Side-chain swaps in a minibinder against an Inhella protein

The target is a carboxypeptidase regulatory-like domain-containing protein from Inhella.

Target sequence: MFKPCKTLGIALLLSASLPLAAQDVRYRQDKLQTVHPFSMEEASGLMAIGESTLQGQASMTLRKTLLQLRPGTKIYAREQPVYLFPMTKFLRAWVQRHAPNGLRMGMFDLQPELDHVAARTLSDREGRFRFRGLQPGQYLLWAVIPYEVEGWIAQETGEHQITTFSHFGIVTAAVREPVTRSVKQVRELENHVIHVVDIPPGQGVVDLGEIHGERAQLK

Starting binder sequence: MEEIEEEMPADPEAADRVLDLARELIERGASARVRFDGVPDDPDAEAILEISYTPEHGLYAEASLNGTVIDYLQSGPLVNLDEFEEFLEELFG

This is the structural model for those sequences.
């Protein structure tokens, strides 16, 4: 049931058995909470009912090569949860801390906010989403886009080959090793659309249009 | 594990440079993170190739563009550098 939304940590484990994500880039939540503690009261106040609507369309572009000059394939966040977080003082500090290295690396640290204060909606078949009843202010929008990539893996054929070693014409050793072949395998992955968005006072509908990737511009 | 960081142009010769790097990683049992400059038509693109070698997994490579994984290869313990070269040629177009 919750497979795609919570796989960010799994993807990191699958793609890198290395401690890169444990560096300064990860930022321990304890340190941020000490300086800019999360306030449920602040968050709830910012999410109180207002008159604005925020809407948009979440997508990604998948390129097959690094030097491809043509646009890649567009993939929409089809029927995916879309989340909207109020820009509390904590979240502002979180964005500032993570923006240089990618907001997606810090999304795991926002689980309490996700569970308690984020607004949630479901996008349509073309990745369109809408949030109603919002106050003016800044928010963090998050959508996950599942996609597939083909890669190459070695697969054992079940056959073995024997390599012999000789010294002065006399066989001195033999090694039996499995035979492998490269096969294509499809991997299911997740991309992220993470935008700081602004709802100006007095604007009834804020239409973001088509959005992709990360946008961390604070005001 | 030893980690190497490199930066190189995203040009047709990149595949050969990466292949040389892979040979070094196999000899040393190391990993590398390679950043490519000059991705066509997207000057802000972050193009990354992460490569690692262990005797257990062989050669593993994962390519990403702006944080999106676009291709990968896992050779298994019996590394075939000709197949890895083909992967790189397809990756760089």
């Amino acid at each position: 049931m919750f497979k795609p939304c919570k796989t960010l940590g799994i993807a990191l484990l699958l793609s890198a058995s290395l401690p890169l994500a444990a560096q300064d880039v990860r930022y321990r939540q304890d340190k941020l909470q000490t300086v800019h503690p999360f306030s449920m009261e602040e968050a709830s106040g910012l999410m109180a009912i207002g008159e604005s609507t925020l809407q948009g369309q979440a997508s990604m572009t998948l390129r097959k090569t690094l030097l491809q000059l043509r646009p890649g394939t567009k993939i929409y966040a089809r029927e995916q949860p879309v989340y909207l977080f109020p820009m509390t003082k904590f979240l502002r500090a979180w964005v500032q801390r993570h923006a240089p290295n990618g907001l997606r690396m810090g999304m795991f640290d926002l689980q309490p906010e996700l569970d308690h204060v984020a607004a949630r909606t479901l996008s349509d078949r073309e990745g369109r989403f809408r949030f109603r009843g919002l106050q003016p202010g800044q928010y963090l929008l998050w959508a996950v886009i599942p996609y597939e990539v083909e890669g190459w893996i070695a697969q054992e054929t079940g056959e073995h080959q024997i390599t012999t070693f000789s010294h002065f014409g006399i066989v001195t050793a033999a090694v039996r090793e499995p035979v492998t072949r490269s096969v294509k395998q499809v991997r299911e992955l997740e991309n992220h659309v993470i935008h700081v968005v602004d709802i100006p006072p007095g604007q009834g509908v804020v239409d973001l249009g088509e959005i992709h990737g990360e946008r961390a511009q604070l005001k | 594990m030893e980690e190497i960081e490199e930066e190189m142009p995203a040009d047709p010769e990149a595949a050969d440079r990466v292949l040389d790097l892979a040979r070094e990683l196999i000899e040393r049992g190391a990993s590398a993170r390679v950043r490519f400059d000059g991705v066509p038509d997207d000057p802000d693109a972050e193009a990354i190739l992460e490569i690692s070698y262990t005797p257990e997994h062989g050669l593993y490579a994962e390519a990403s563009l702006n944080g999106t994984v676009i291709d990968y290869l896992q050779s298994g313990p019996l590394v075939n550098l000709d197949e890895f070269e083909e992967f790189l040629e397809e990756l760089f177009g």

All structures and binding effects here are model predictions, and experiments might show something different.

After the swaps V39I+E62Q, does predicted binding to the target go down relative to the parent, meaning the best design so far?

Result: No, it stays about level, and the starting design remains the parent. Binder I39 packs against target L66, which valine only grazed. On the binder's fourth strand, Q62 gives up the salt bridge to target R187 and rests against target I10 and L13. The binder shifts, its E90 gaining a hydrogen bond to target W152 while its F36 and I70 lose their packing on L66. Gains and losses may cancel.

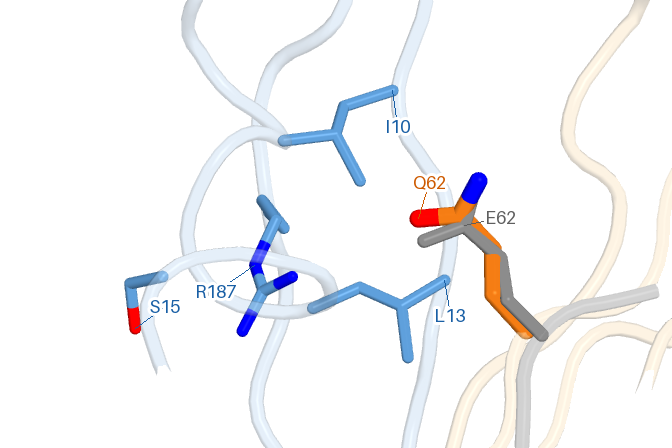
E62Q near target I10, L13, S15 and R187, with the old side chain in gray, the new one in orange and target residues in blue. Here and below, any dashes link polar atoms that lie close in one sampled model; the text follows the consensus of the predictions, so the two can differ.

Does P40A+A45D+Y60F affect how the binder is predicted to bind?

Result: It seems to: modelled binding weakens. The binder's loop residue P40 lay against target L67 and L69, but alanine keeps no steady contact. F60 lacks the hydroxyl that hydrogen-bonded to target R187, and binder position 45 makes no lasting contact in either form. The pose moves, and either lost interaction could contribute.

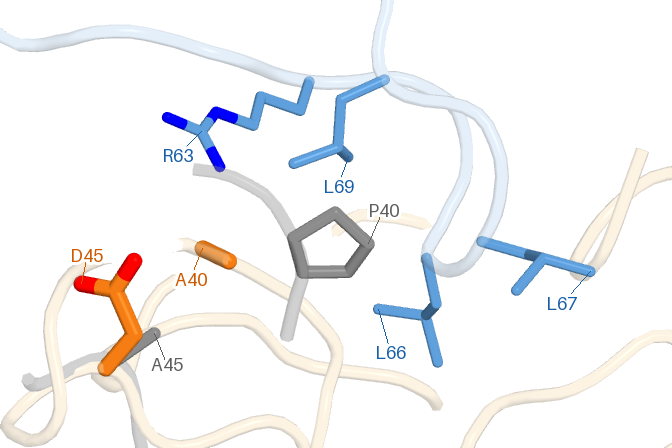
P40A and A45D with target R63, L66, L67 and L69.

True or false: E3Y+P40A+Q74R strengthens predicted binding.

Result: False; it gets weaker. Binder position 3 stays off the interface, and A40 only brushes the target leucines. On the binder's fifth strand, R74 keeps the backbone hydrogen bonds to target W152 and A154 but loses glutamine's packing on I153. Binder V39 settles against target L66, apparently too little compensation.

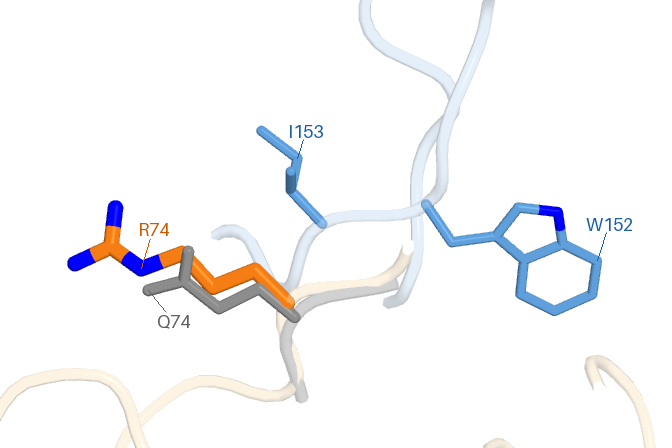
Q74R beside target W152 and I153.

Is the F36G+P40A+F92H variant expected to bind less or more avidly than the parent?

Result: Less avidly. All three binder positions packed on the target's leucine-rich loop, which carries L66, L67 and L69. G36 and A40 lose steady contact, and the more polar H92 only skims the loop. The binder shifts and its Y72 gains a hydrogen bond to target Q185, but stripping so much nonpolar surface from the leucines probably costs more.

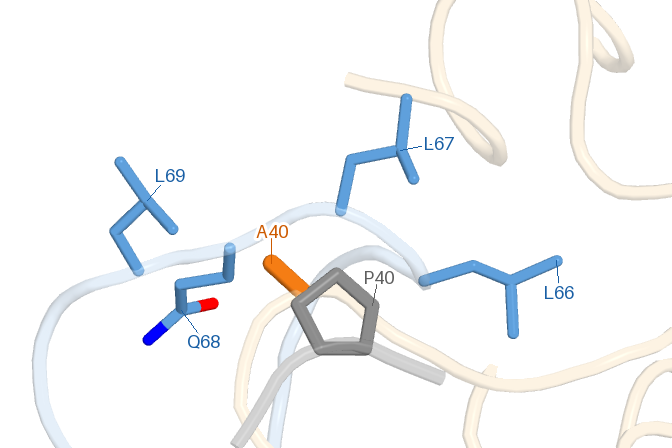
P40A beside target L66, L67, Q68 and L69.

Does Q74R+L91P improve predicted binding?

Result: No, it makes it worse. Binder R74 again loses the packing on target I153. In the binder's second helix, P91 retains a backbone hydrogen bond with target L66 but not leucine's packing, and proline may strain the helix. As the pose shifts, binder F36 and L65 gain contacts with the target leucines while P40 and F92 lose some. Preserving backbone bonds does not appear to be enough.

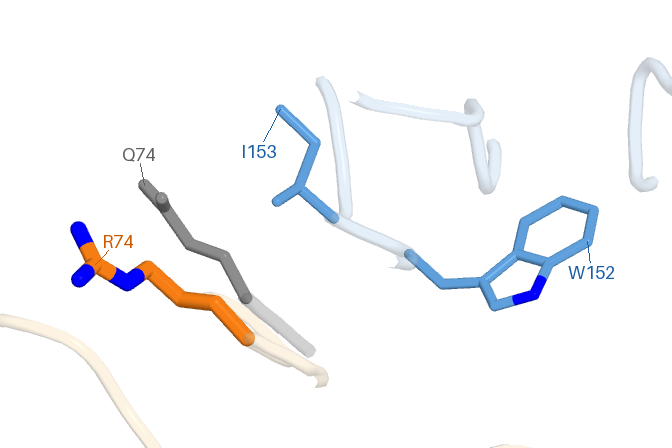
Q74R with target W152 and I153.

After L65M+D71E+F92T, does modelled binding go down?

Result: Yes, it does. Binder M65 keeps the contact with target R63 and also reaches L66, while E71 stays as marginal a contact as aspartate was. The small, polar T92 touches target L67 but no longer L66. Binder F36 and A63 pick up leucine contacts and P40 loses one. Losing the aromatic ring is a plausible cause, though the mixed contacts do not settle it.

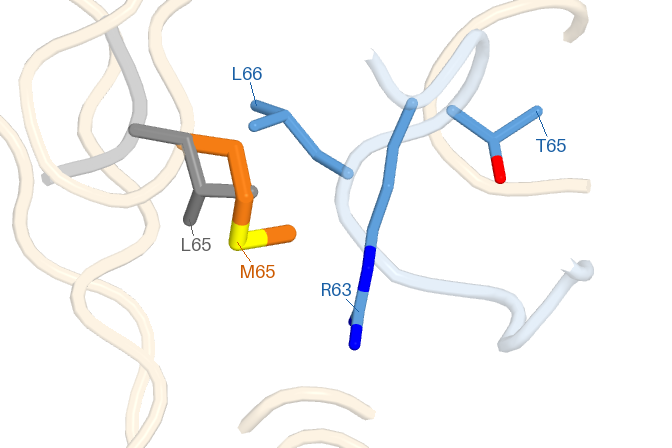
L65M near target R63, T65 and L66.

Does I70W+L91W make a difference to predicted binding?

Result: It seems to: modelled binding weakens sharply. In the parent, binder I70 fits against target L62, R63 and L66, and binder L91 meets L66 too. The variant cannot be placed reliably, so its contacts are unknown. Two tryptophans may be too bulky for the space around the same leucine.

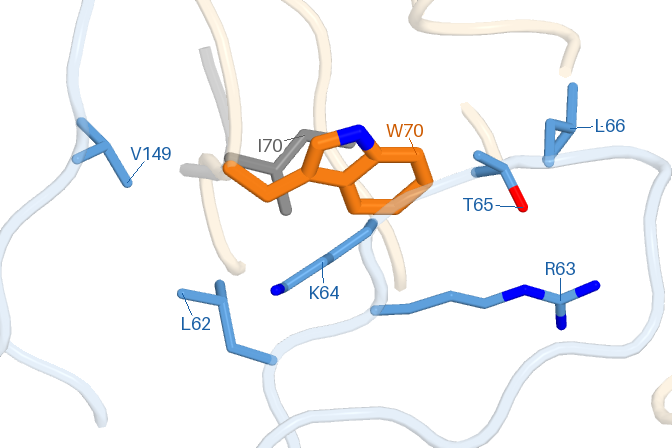
I70W with target L62, R63, K64, T65, L66 and V149.

True or false: L65Q+V69Y+G76M gives stronger computed binding.

Result: False; it gets far weaker, and no dependable pose emerges. In the parent, binder L65 packs on target R63, and V69 lies against target L189 while its backbone bonds to Y147. Binder G76 lies just beside target A154. A large ring at 69 could disturb the neighbouring strands, and methionine could restrict the loop at 76, but these effects cannot be separated.

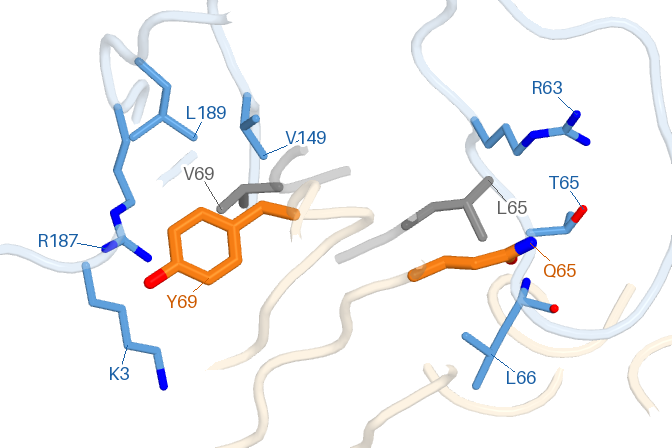
V69Y and L65Q with target K3, R63, T65, L66, V149, R187 and L189.

Would Y72Q+L73I+F92Y be predicted to bind less or more avidly than the parent?

Result: Much less avidly. The parent's Y72 packs on target V149, G151 and R187 and pairs its backbone with W152, against which binder L73 also rests. Glutamine removes the ring at 72, isoleucine moves the branch point at 73, and tyrosine adds a hydroxyl at 92, near the target leucines. With the variant's position uncertain, the loss cannot be traced to one swap.

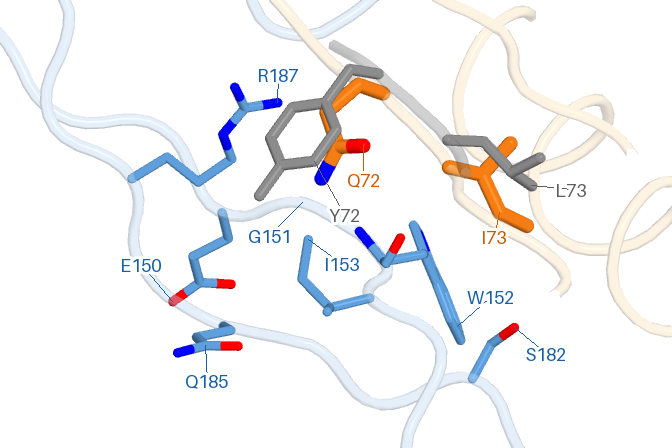
Y72Q and L73I with target E150, G151, W152, I153, S182, Q185 and R187.

Does E3D+A47G+L91I improve modelled binding?

Result: No, it makes it worse. Binder position 3 remains away from the target, and G47, like alanine, hardly meets target L66. Binder I91 holds the backbone bond to L66 but loses the packing, although binder L65 gains some there. Leucine's shape may matter at 91, and glycine could also loosen the binder's third strand.

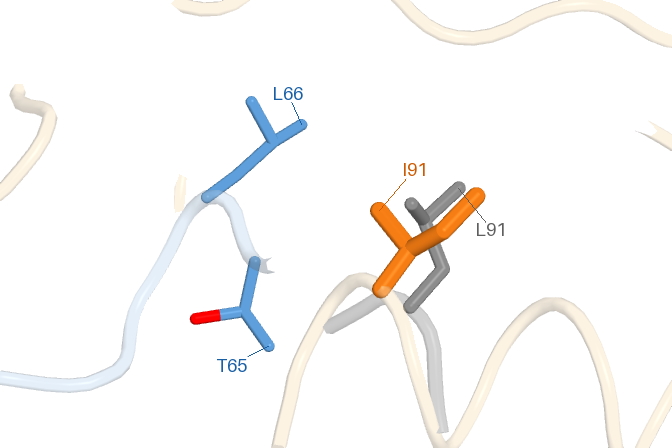
L91I beside target T65 and L66.

After T68I+E90D, does predicted binding go down?

Result: No, it goes up instead, and this variant becomes the parent. At the start of the binder's fifth strand, T68 packed on target Y147 and hydrogen-bonded to N191. Isoleucine gives up that bond but packs against both and also reaches target M60, suggesting that this patch suits a nonpolar side chain. Binder D90 only grazes target T65, while binder A10 and F36 gain packing on target L67 and P40 loses it. I68 offers the clearer explanation, but it is not tested alone.

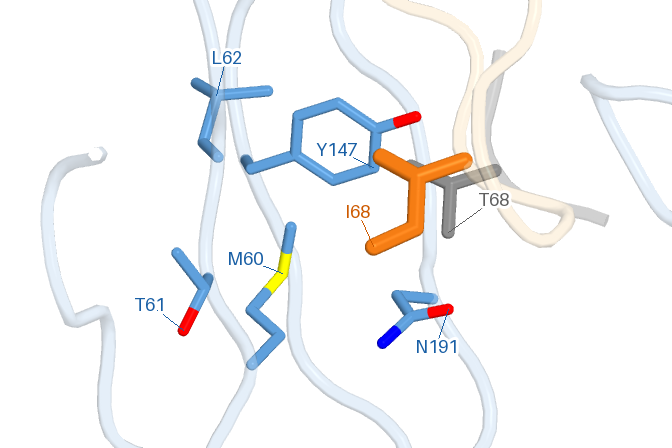
T68I with target M60, T61, L62, Y147 and N191.

Does L73E+Q74D+L91N affect computed binding?

Result: It seems to: predicted binding weakens greatly. Binder E73 and D74 both lose steady contact, and in the shifted pose even binder Y72 loses its backbone pairing with target W152. Binder N91 makes backbone bonds to target L66 and L67 but no longer packs on L66. Adjacent acidic side chains probably suit the surface around W152 and I153 poorly, which would explain the strand coming away.

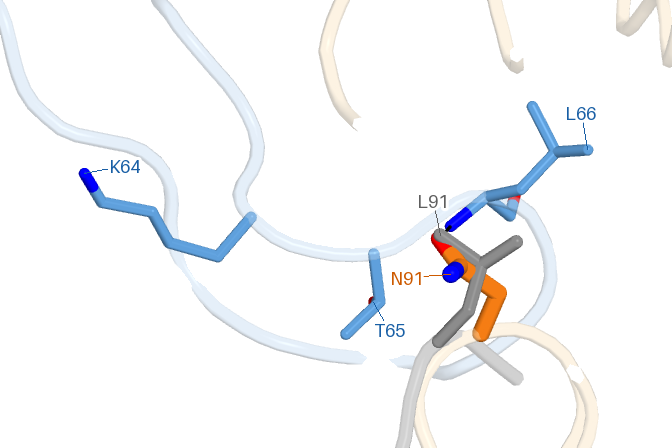
L91N near target K64, T65 and L66.

True or false: V39L+D71P+Y72F strengthens modelled binding.

Result: False; it gets much weaker, with no trustworthy pose. In the parent, binder V39 packs on target L67, and D71 lies loosely along target V149 to G151. Proline at 71 removes a backbone NH and could kink the strand beside its pairing with target W152. Phenylalanine at 72 also lacks the hydroxyl needed for tyrosine's bond to the backbone of target Q185. Either could matter.

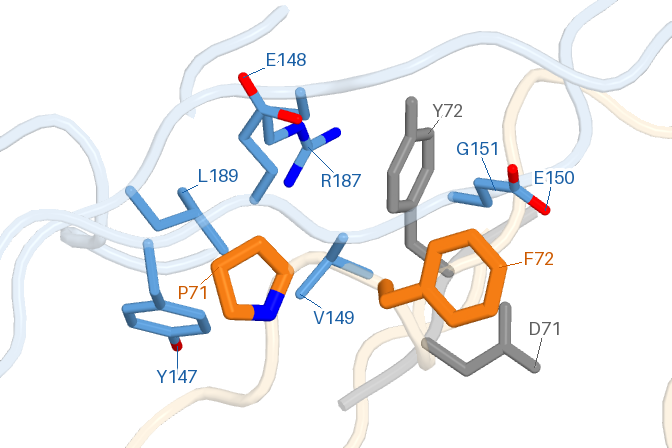
Y72F and D71P, laid onto the parent's pose, with target Y147, E148, V149, E150, G151, R187 and L189.

Is F36L+E83Q+F92L expected to bind less or more avidly than the parent?

Result: Less avidly. Binder F36 packed on target L66 and L67, whereas leucine only brushes L66. Binder L92 still meets both. Binder Q83 trades a hydrogen bond to target S182 for one to the I153 backbone and packs on A154 and S182. Elsewhere, binder P40 and L78 gain contacts with target L67 and P178, respectively. The loss at 36 is the most visible cost, hinting that a large ring is useful there.

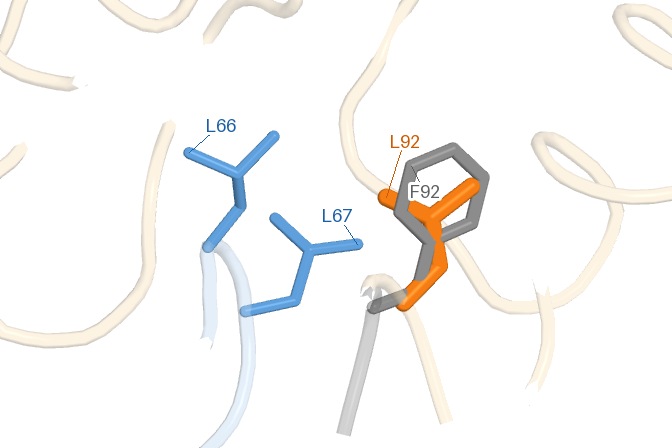
F92L beside target L66 and L67, with the parent laid onto the variant's pose.

Does A15R+Y72E+L73Y improve predicted binding?

Result: Yes, and this variant becomes the parent. Binder E72 gives up tyrosine's broad packing but keeps the backbone pairing with target W152, packs on I153 and forms a salt bridge with R187. Binder Y73 packs on W152 as leucine did, and R15 has no steady target contact.

The pose shifts, and binder Y60 and E62 release target R187. Binder Q74 and S75 gain backbone hydrogen bonds to target S182 and T180, respectively, and binder L78 packs on target Q161. The new charge pairing and extended interface may explain the gain, though no swap is isolated.

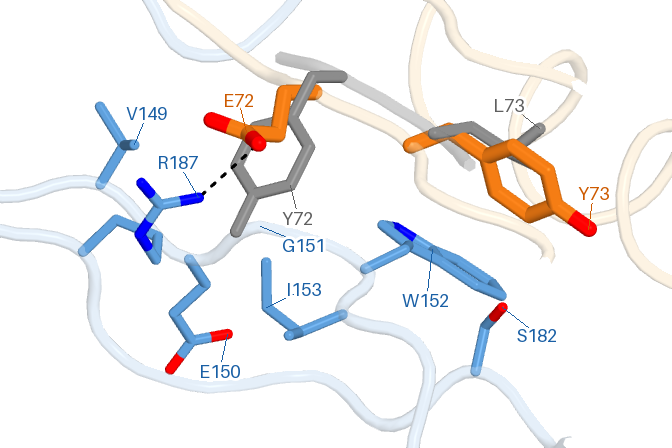
Y72E and L73Y with target V149, E150, G151, W152, I153, S182 and R187.

After D42N+D71P+E72D, does expected binding go down?

Result: Yes, steeply, and the variant has no reliable placement. Binder D42 had no lasting target contact. Aspartate at 72 keeps the charge but is shorter, so it may reach target R187 less well. However, both variants containing D71P fare very poorly in the predictions, so a distorted strand is at least as plausible.

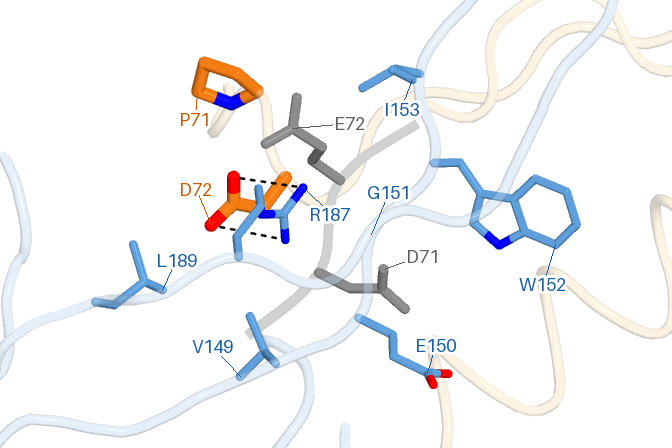
E72D and D71P with target V149, E150, G151, W152, I153, R187 and L189.

Does A47T+Q74F change predicted binding?

Result: It seems to: modelled binding weakens. Binder T47 packs on target L66 as alanine did. Binder F74 preserves glutamine's contacts with target W152, I153 and S182 and adds a backbone bond to A154. Binder A63 and E83 also gain packing, on target L66 and R181 respectively. These contacts do not explain the decline.

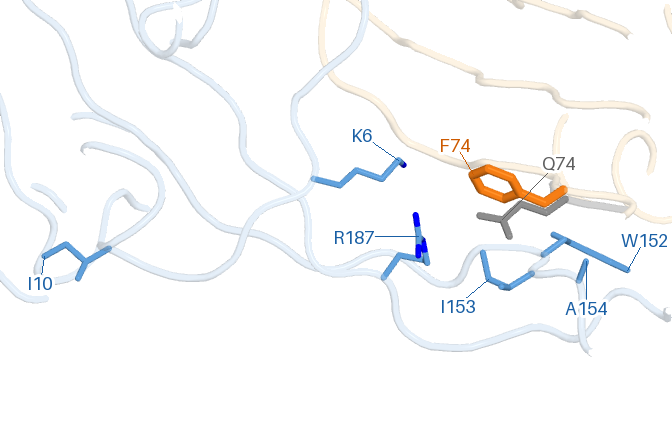
Q74F with target K6, I10, W152, I153, A154 and R187.

True or false: D41Y+E86M strengthens predicted binding.

Result: False; it gets far weaker. In the parent, binder D41 rests on target L69, and E86, in the second helix, rests on target W152. More hydrophobic side chains might seem suited to those partners, yet the variant finds no convincing pose, and the cause remains unclear.

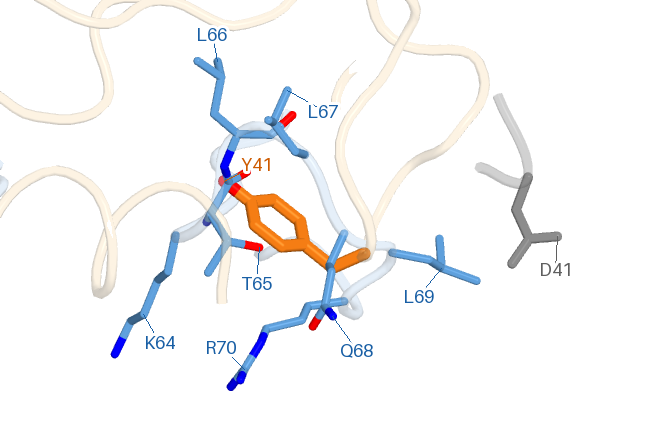
D41Y, laid onto the parent's pose, with target K64, T65, L66, L67, Q68, L69 and R70.

The best design overall carries A15R+T68I+Y72E+L73Y+E90D. It is predicted to bind far better than the starting design, and its interface is modelled with confidence.

Final binder sequence: MEEIEEEMPADPEARDRVLDLARELIERGASARVRFDGVPDDPDAEAILEISYTPEHGLYAEASLNGIVIDEYQSGPLVNLDEFEEFLEDLFG

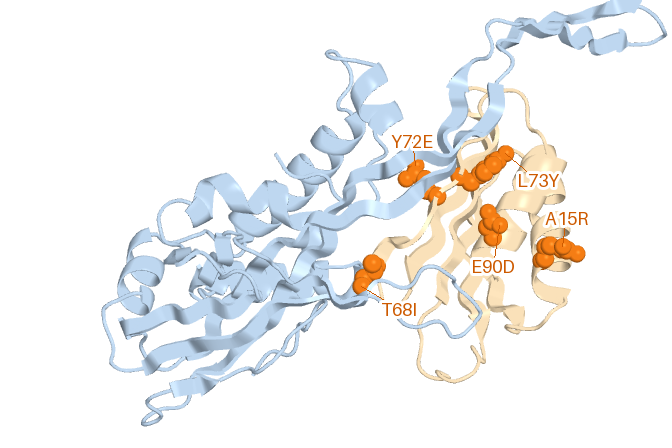
The final complex, with the target in pale blue, the binder in pale orange and side chains that differ from the start as orange spheres.

The predictions favor a binder whose fifth strand lies along the target's Y147 to A154 stretch, with backbone bonds from binder positions 69, 72 and 74. They favor nonpolar I68 against target M60 and Y147, compact V69 against L189, and glutamate at 72 facing R187, accompanied by Y73. Target W152 is surrounded by binder Y73, E86, F87 and D90, the last also forming a salt bridge with target K184. Binder Q74, S75 and E83 add hydrogen bonds around target T180 and S182.

At the target's L66 and L67, the predictions favor well-fitted hydrophobic side chains: phenylalanine at binder positions 36 and 92, isoleucine at 70 and leucine at 91. Every variant altering Q74, L91 or F92 fares worse. The predictions also argue against proline at 71, paired acids at 73 and 74, and either stripping away or greatly enlarging the side chains around the leucine loop. Because every variant combines swaps, these preferences are firmer for the combinations than for any single position.